A lone arginine stands out among the leucines and prolines of a loop on our target, a peptidyl-prolyl cis-trans isomerase from Bacteroidota. That loop and a nearby helix form the site for a 70-residue minibinder. Every structure and binding outcome here is computed, not measured.

Target sequence: MHRFVYILITLVLFSCQEEEPDQPKEVNWTKNDSYTLGKNVAENEELKIRIFLEMHKDWDVQQTGTGLRYYIYEKGDGPIPERKQVAEIEYVVSLLDGTECYRTEDDEYEELLVDQSDVETGVQEAIKLMHVGDRAKLIIPSHIGHGLLGDRNKIPPLTTLVVDLHLMGIK

Starting binder: MDFLDEFDLSEENKRLIRGVLKLIEEEGIDDDWAVEVLKAVLSAYFGEESPELQEIGKRILKKYREAEAQ

Modelled complex:
Amino acid sequence: MHRFVYILITLVLFSCQEEEPDQPKEVNWTKNDSYTLGKNVAENEELKIRIFLEMHKDWDVQQTGTGLRYYIYEKGDGPIPERKQVAEIEYVVSLLDGTECYRTEDDEYEELLVDQSDVETGVQEAIKLMHVGDRAKLIIPSHIGHGLLGDRNKIPPLTTLVVDLHLMGIK
Amino acid sequence: MDFLDEFDLSEENKRLIRGVLKLIEEEGIDDDWAVEVLKAVLSAYFGEESPELQEIGKRILKKYREAEAQ
């Protein structure tokens, strides 16, 4: 009984999106292998993010041109990090379903060299939108996260991330 | 004969999967994670997840390895 209702609701959501092929004879299916995959990934992630945000209406998110969503829910008054500075951060990395992948240890921080550390592109972008003292919720689509291959550990391939990020300092 | 012919895949899907397999090889991805990558690609392309797609991913990888061994 419960499973049938869930399936029906999911189908209705897909129908309401009207994002599926607006051109049934569209060339994209017959010409562009990697382009087709990228489009399907982006459309699937957009739908999942939209559903997630419907469950978090209190998040006043902004969206950047890369597709990064961010919501600064606690504002600091410090400076904005610049290239080659070392940002001190705390974080929790989760999936859209709430599965926690990584977090900084209590009362610890990690160091991030701005624009140089090998971390998610979306995190590098986000810290440059934040002031020291800010806390933000980030939604990071896979293309500015861990991409096609995931991280070969807890972050699966082609997976959107939800990050709770605290910019604690700069040095 | 293309090792992907036994799968019910369009020519576009075959080219996509060959590209993914090439990347898996270039990056040195182990077989267990390669199956996860293939499953995710198939799931994203077809817009669904299923145990069948994981099994298809495993079979694709197996056939790819057999073809490379000649």

Initially, the binder's L23, E27, I29, W33 and V37 gather around the target loop carrying L149, R152 and P157, while its R15, L16, V41 and Y45 meet the target helix. Each round makes substitutions in the template, the best design so far.

Assume I29D is introduced. Is binding predicted to drop?

Prediction: Yes, steeply. In the loop between the binder's first two helices, I29 rests against the target's L149 and R152. With aspartate, no reliable bound arrangement emerges. A charge probably sits poorly beside leucine, even with an arginine nearby.

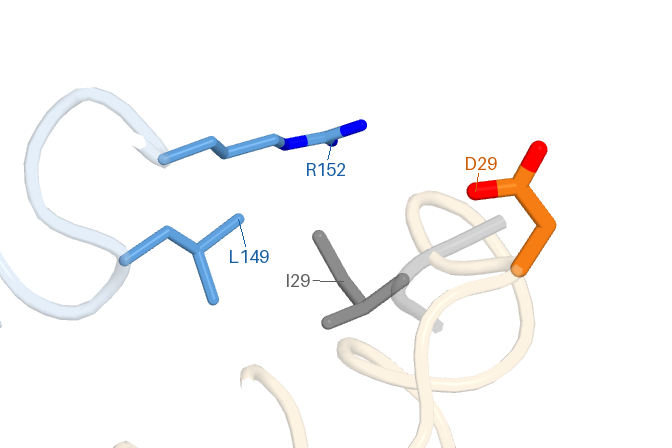
I29D beside the target's L149 and R152, with the old side chain gray, the new one orange and target residues blue. These views use one predicted model apiece and draw its polar contacts as dashes; some don't hold up in repeat predictions, and the text doesn't count them.

Should we expect I29F to boost binding?

Prediction: No, expect a large decline. Phenylalanine keeps the position hydrophobic, yet the binder again cannot be placed with confidence. The space beside the target's L149 and R152 may suit a compact, branched side chain better than a ring. I29 stays.

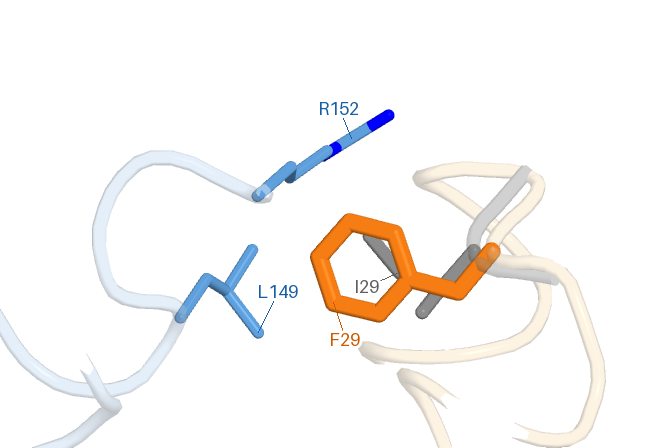
I29F with the target's L149 and R152.

Consider E12F, I29Q, W33I and Y45F together. Do they raise, lower or preserve binding?

Prediction: They lower it sharply, leaving no trustworthy pose. The template's W33 hydrogen-bonds to the backbone of target L149 and lies against R152, N153, P156 and P157. Isoleucine lacks both its donor and its breadth, a plausible cost, though no single substitution can be blamed.

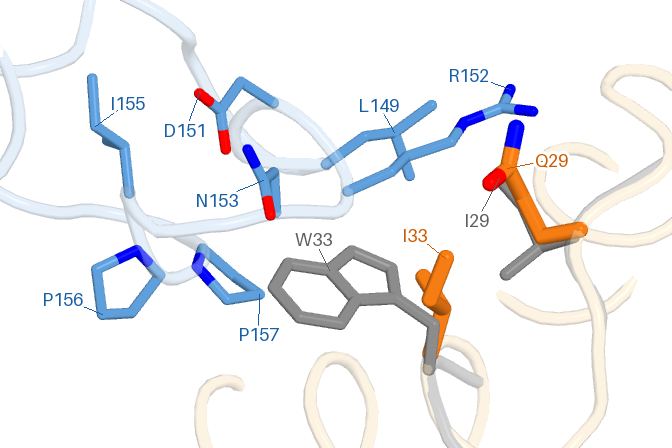
W33I and I29Q by the target loop, including L149, R152 and P157.

Does Y45F alone make the binder stickier?

Prediction: Yes, stickier, and it joins the template. On binder helix 2, Y45 contacts the target's W29 and T36 and makes a backbone hydrogen bond to N40. Without the hydroxyl, the binder shifts and F45 only grazes target L37. These sparser contacts don't explain the gain.

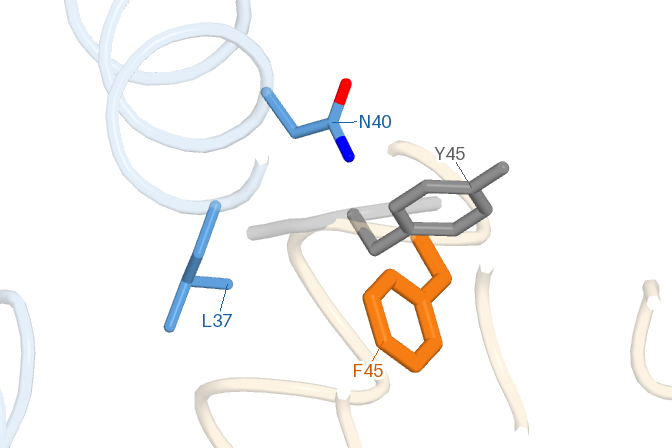
Y45F near the target's L37 and N40.

If we swap in R18E, K22Y, E49D and E68K, does the binder hold on any differently?

Prediction: Not really, so the template stands. Binder positions 18 and 68 have no lasting contact either way, and 22 trades a brush with target E19 for one with V27. The pose moves, E49's salt bridge to target K48 disappears, and binder E12 gains a hydrogen bond to target T36, perhaps compensating.

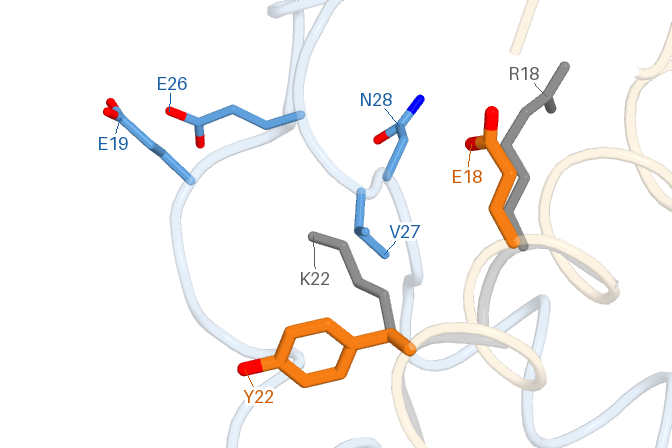
K22Y and R18E with the target's E19, E26, V27 and N28.

If R15A, L23G, E27R and E68R were adopted, would they be worth keeping?

Prediction: No, modelled binding declines greatly. Binder helix 1 loses R15's salt bridge to target D33, L23's packing against target L149 and E27's salt bridge to target R152, and the pose changes. Position 68 stays out of contact. Glycine may also loosen the helix, but these effects can't be separated.

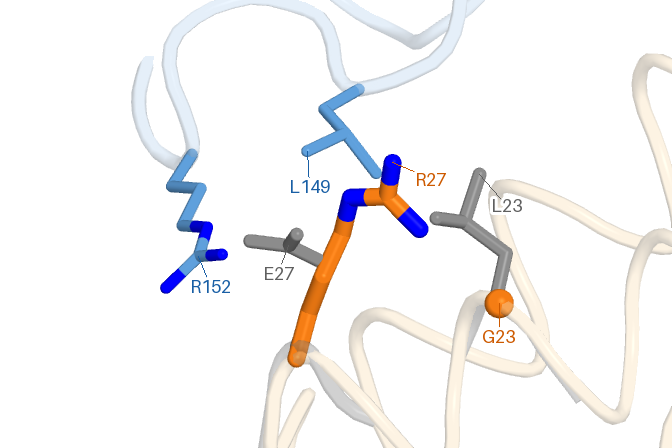
E27R and L23G facing the target's L149 and R152.

Assume E27L is introduced. Is binding expected to drop?

Prediction: Yes, it drops. Late in binder helix 1, E27 leans on target L149 and pairs with R152, whereas leucine only skims both. A greasier side chain apparently buys no extra packing here, and E27 remains.

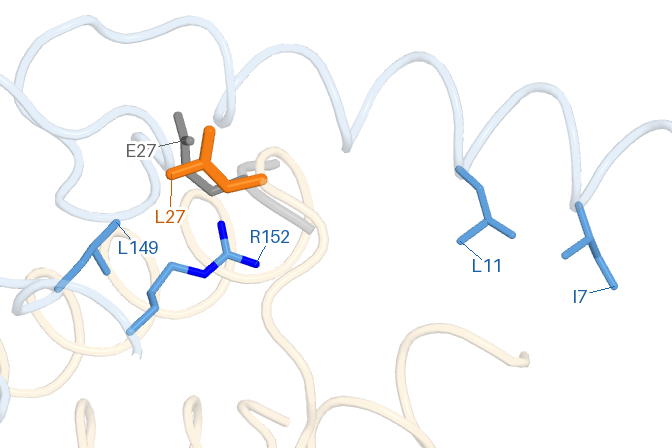
E27L with the target's I7, L11, L149 and R152.

Should we expect G19V to boost binding?

Prediction: No, expect a decline. G19, in binder helix 1, lightly touches target W29, while valine brushes D33 instead. The binder moves and its L16 loses contact with W29, suggesting that added bulk nudges the helix aside. Glycine stays.

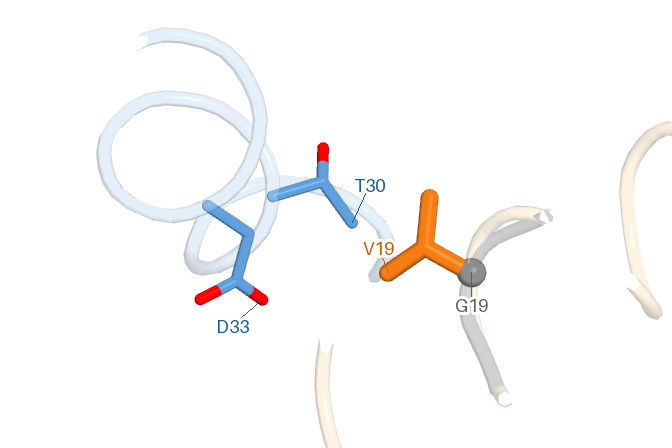
G19V near the target's T30 and D33.

Consider L16D. Does it raise, lower or preserve binding?

Prediction: It raises it, and D16 enters the template. Leucine on binder helix 1 lies against the target's W29, D33 and L37. Aspartate keeps only the L37 contact but adds a hydrogen bond to that residue's backbone. This directional anchor may be worth more than the broader packing.

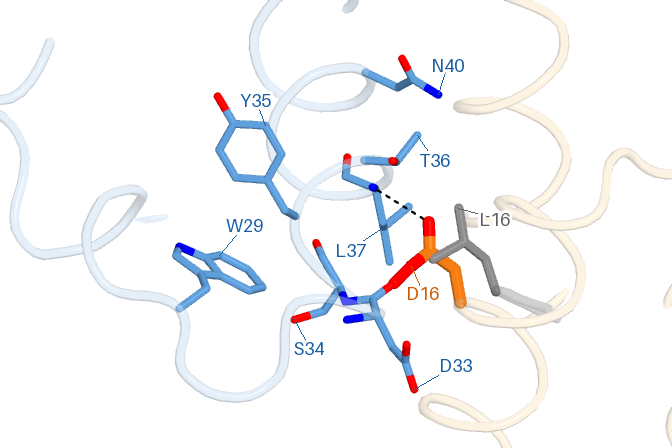
L16D among target residues including W29, D33 and L37.

Does E36K make the binder stickier?

Prediction: No, far less sticky, and it is set aside. E36, on binder helix 2, rests against target P157, and the lysine variant has no dependable pose. E36 has no salt bridge to the target to lose, so the contacts leave this result unexplained.

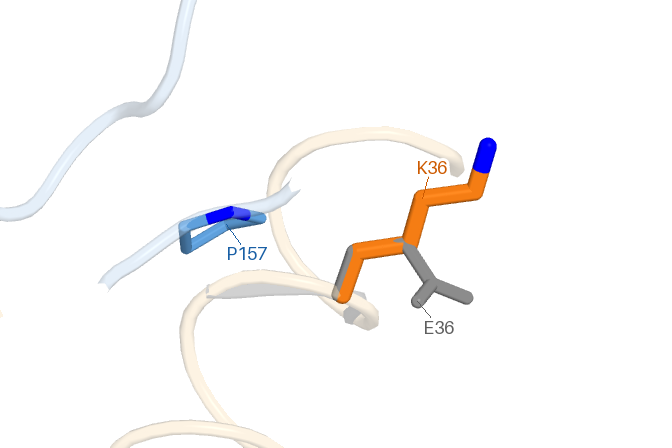
E36K beside the target's P157.

If we swap in N13Q, R18Y, E36K and L53Q, does the binder hold on any differently?

Prediction: Yes, it holds on better, and all four carry forward. K36 now sits against target P157 as glutamate does, presumably through its hydrocarbon stem. Binder position 13 gives up a faint touch on target T36, while 18 and 53 have no persistent contact before or after. Something among these three makes lysine acceptable, but the contacts don't reveal what.

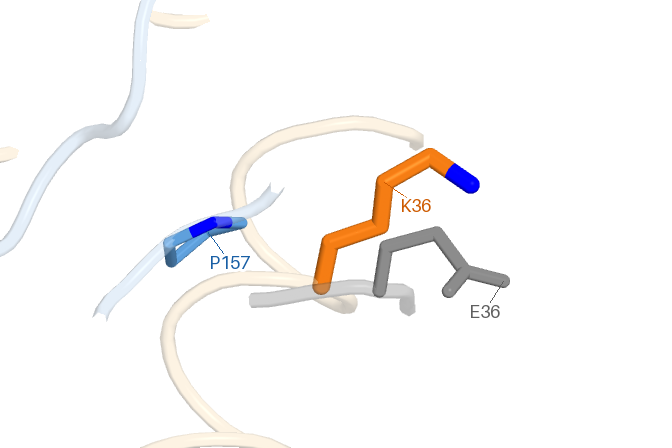
E36K with the target's P157.

If R15E were adopted, would it be worth keeping?

Prediction: No, computed binding falls drastically. The binder's R15 both packs against target D33 and forms a salt bridge with it. Glutamate would put two negative charges face to face, a likely reason no convincing complex appears.

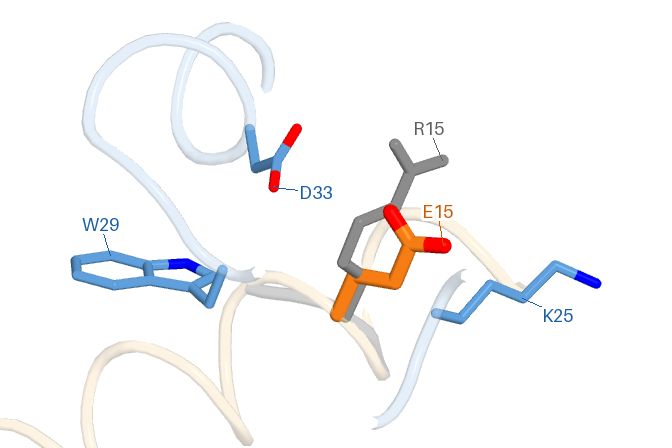
R15E with the target's K25, W29 and D33.

Assume M1Y, E11A, A44Y and F45Y are introduced. Is binding predicted to drop?

Prediction: Yes, by a lot. On binder helix 2, A44 nestles against the target's N40 and V41, with a backbone hydrogen bond to N44. Tyrosine contacts V41 and N44 but loses that bond, and Y45 barely reaches target L37, where F45 now packs. The binder shifts, pulling its D16 off target L37 and its A40 off target P157. Binder positions 1 and 11 stay out of contact. Crowding at 44 is a reasonable suspect, though untested alone.

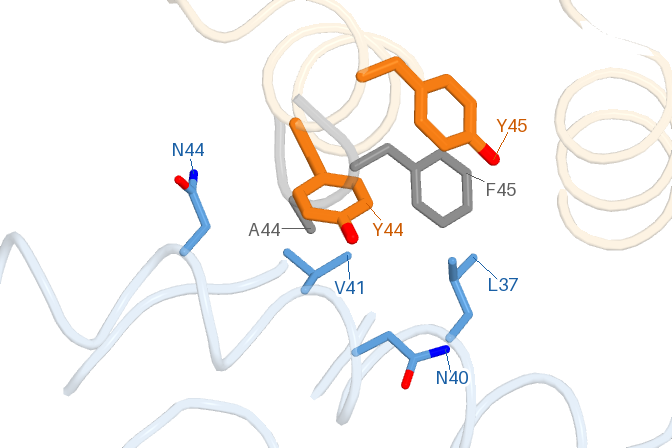
A44Y and F45Y along the target's L37, N40, V41 and N44.

Should we expect M1R, D16L, G19L and W33L to boost binding?

Prediction: No, expect a steep decline. The binder's L16 and L19 find packing around target D33, and its R1 grazes target E26. But the hydrogen bonds from D16 and W33 vanish, and L33 reaches only the target's R152 and P157. In the altered pose, binder L23 and E27 also leave target L149. The new packing seemingly cannot repay these combined losses.

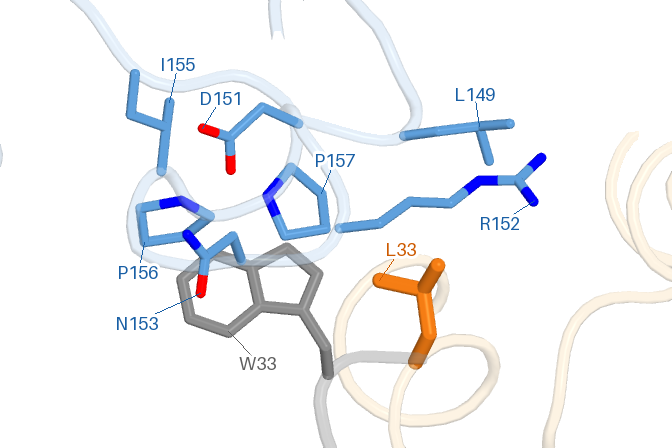
W33L against the target loop, including L149, R152 and P157.

Consider E27R by itself. Does it raise, lower or preserve binding?

Prediction: It roughly preserves it, and the template keeps E27. Arginine only brushes the target's L149 and R152, giving up the salt bridge and backbone hydrogen bond to R152. That bridge therefore looks dispensable in this template. Leucine's earlier cost may reflect lost polarity, or simply a different template.

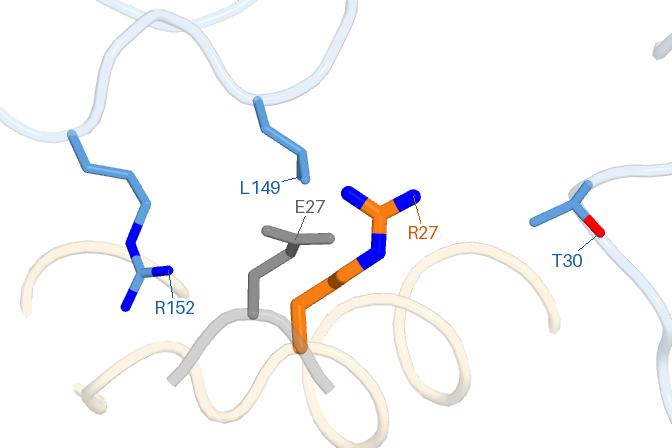
E27R with the target's T30, L149 and R152.

Do E11K, E27N, V37A and F45Y make the binder stickier?

Prediction: No, less sticky, so none is kept. V37, on binder helix 2, spans the target's L148, L149 and P157, while alanine reaches only P157. N27 retains glutamate's packing and backbone hydrogen bond but not its salt bridge. Y45 still meets target L37, position 11 stays clear, and binder R15 loses its packing against target D33. Thinner hydrophobic contact at 37 may contribute, but this round doesn't isolate it.

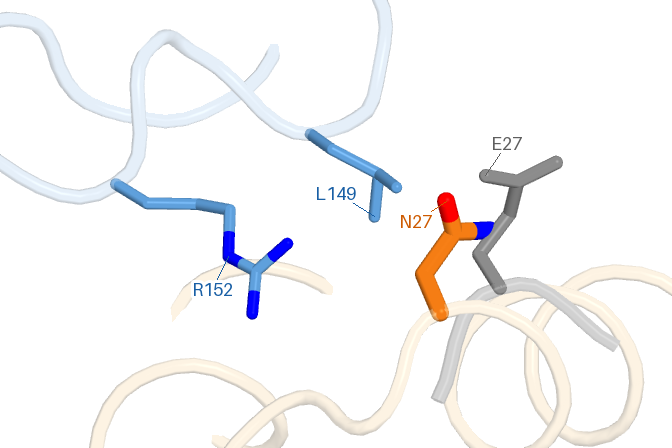
E27N beside the target's L149 and R152.

The best design overall carries N13Q, L16D, R18Y, E36K, Y45F and L53Q. It is predicted to bind far better than the start, with a confidently modelled interface.

Final binder: MDFLDEFDLSEEQKRDIYGVLKLIEEEGIDDDWAVKVLKAVLSAFFGEESPEQQEIGKRILKKYREAEAQ

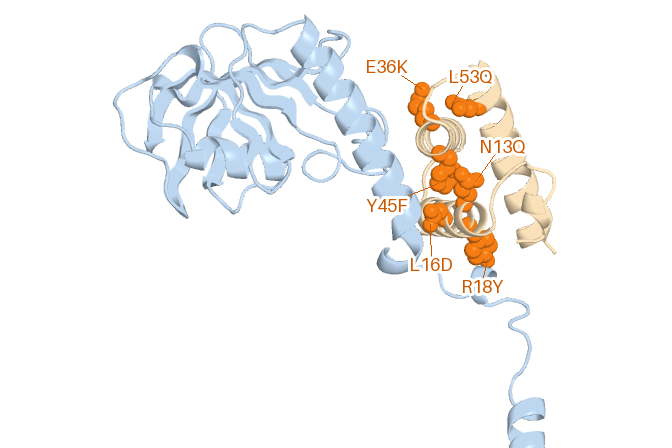
The final complex, with the target pale blue, the binder pale orange and side chains that differ from the start as orange spheres.

So what does this target want? Against its loop, the predictions favor well-fitted hydrophobic side chains on the binder: isoleucine at 29 beside target R152, and tryptophan at 33 to cover the loop and hydrogen-bond to the backbone of target L149. The binder's V20, L23, V37 and A40 complete the patch. Of these, only I29 is tested alone. Position 27 appears to prefer a long polar side chain of either charge, and lysine at 36 is favored only alongside its accompanying substitutions.

Along the target helix, the predictions favor arginine at binder position 15 to pair with target D33, and aspartate at 16 and phenylalanine at 45 to meet target L37, which binder V41 also contacts. Small residues are preferred at binder position 19 and, less certainly, 44.

They disfavor a negative charge at 15, aspartate or phenylalanine at 29, valine at 19 and leucine at 27, as well as the tested combinations that shrink the binder's L23, W33 or V37.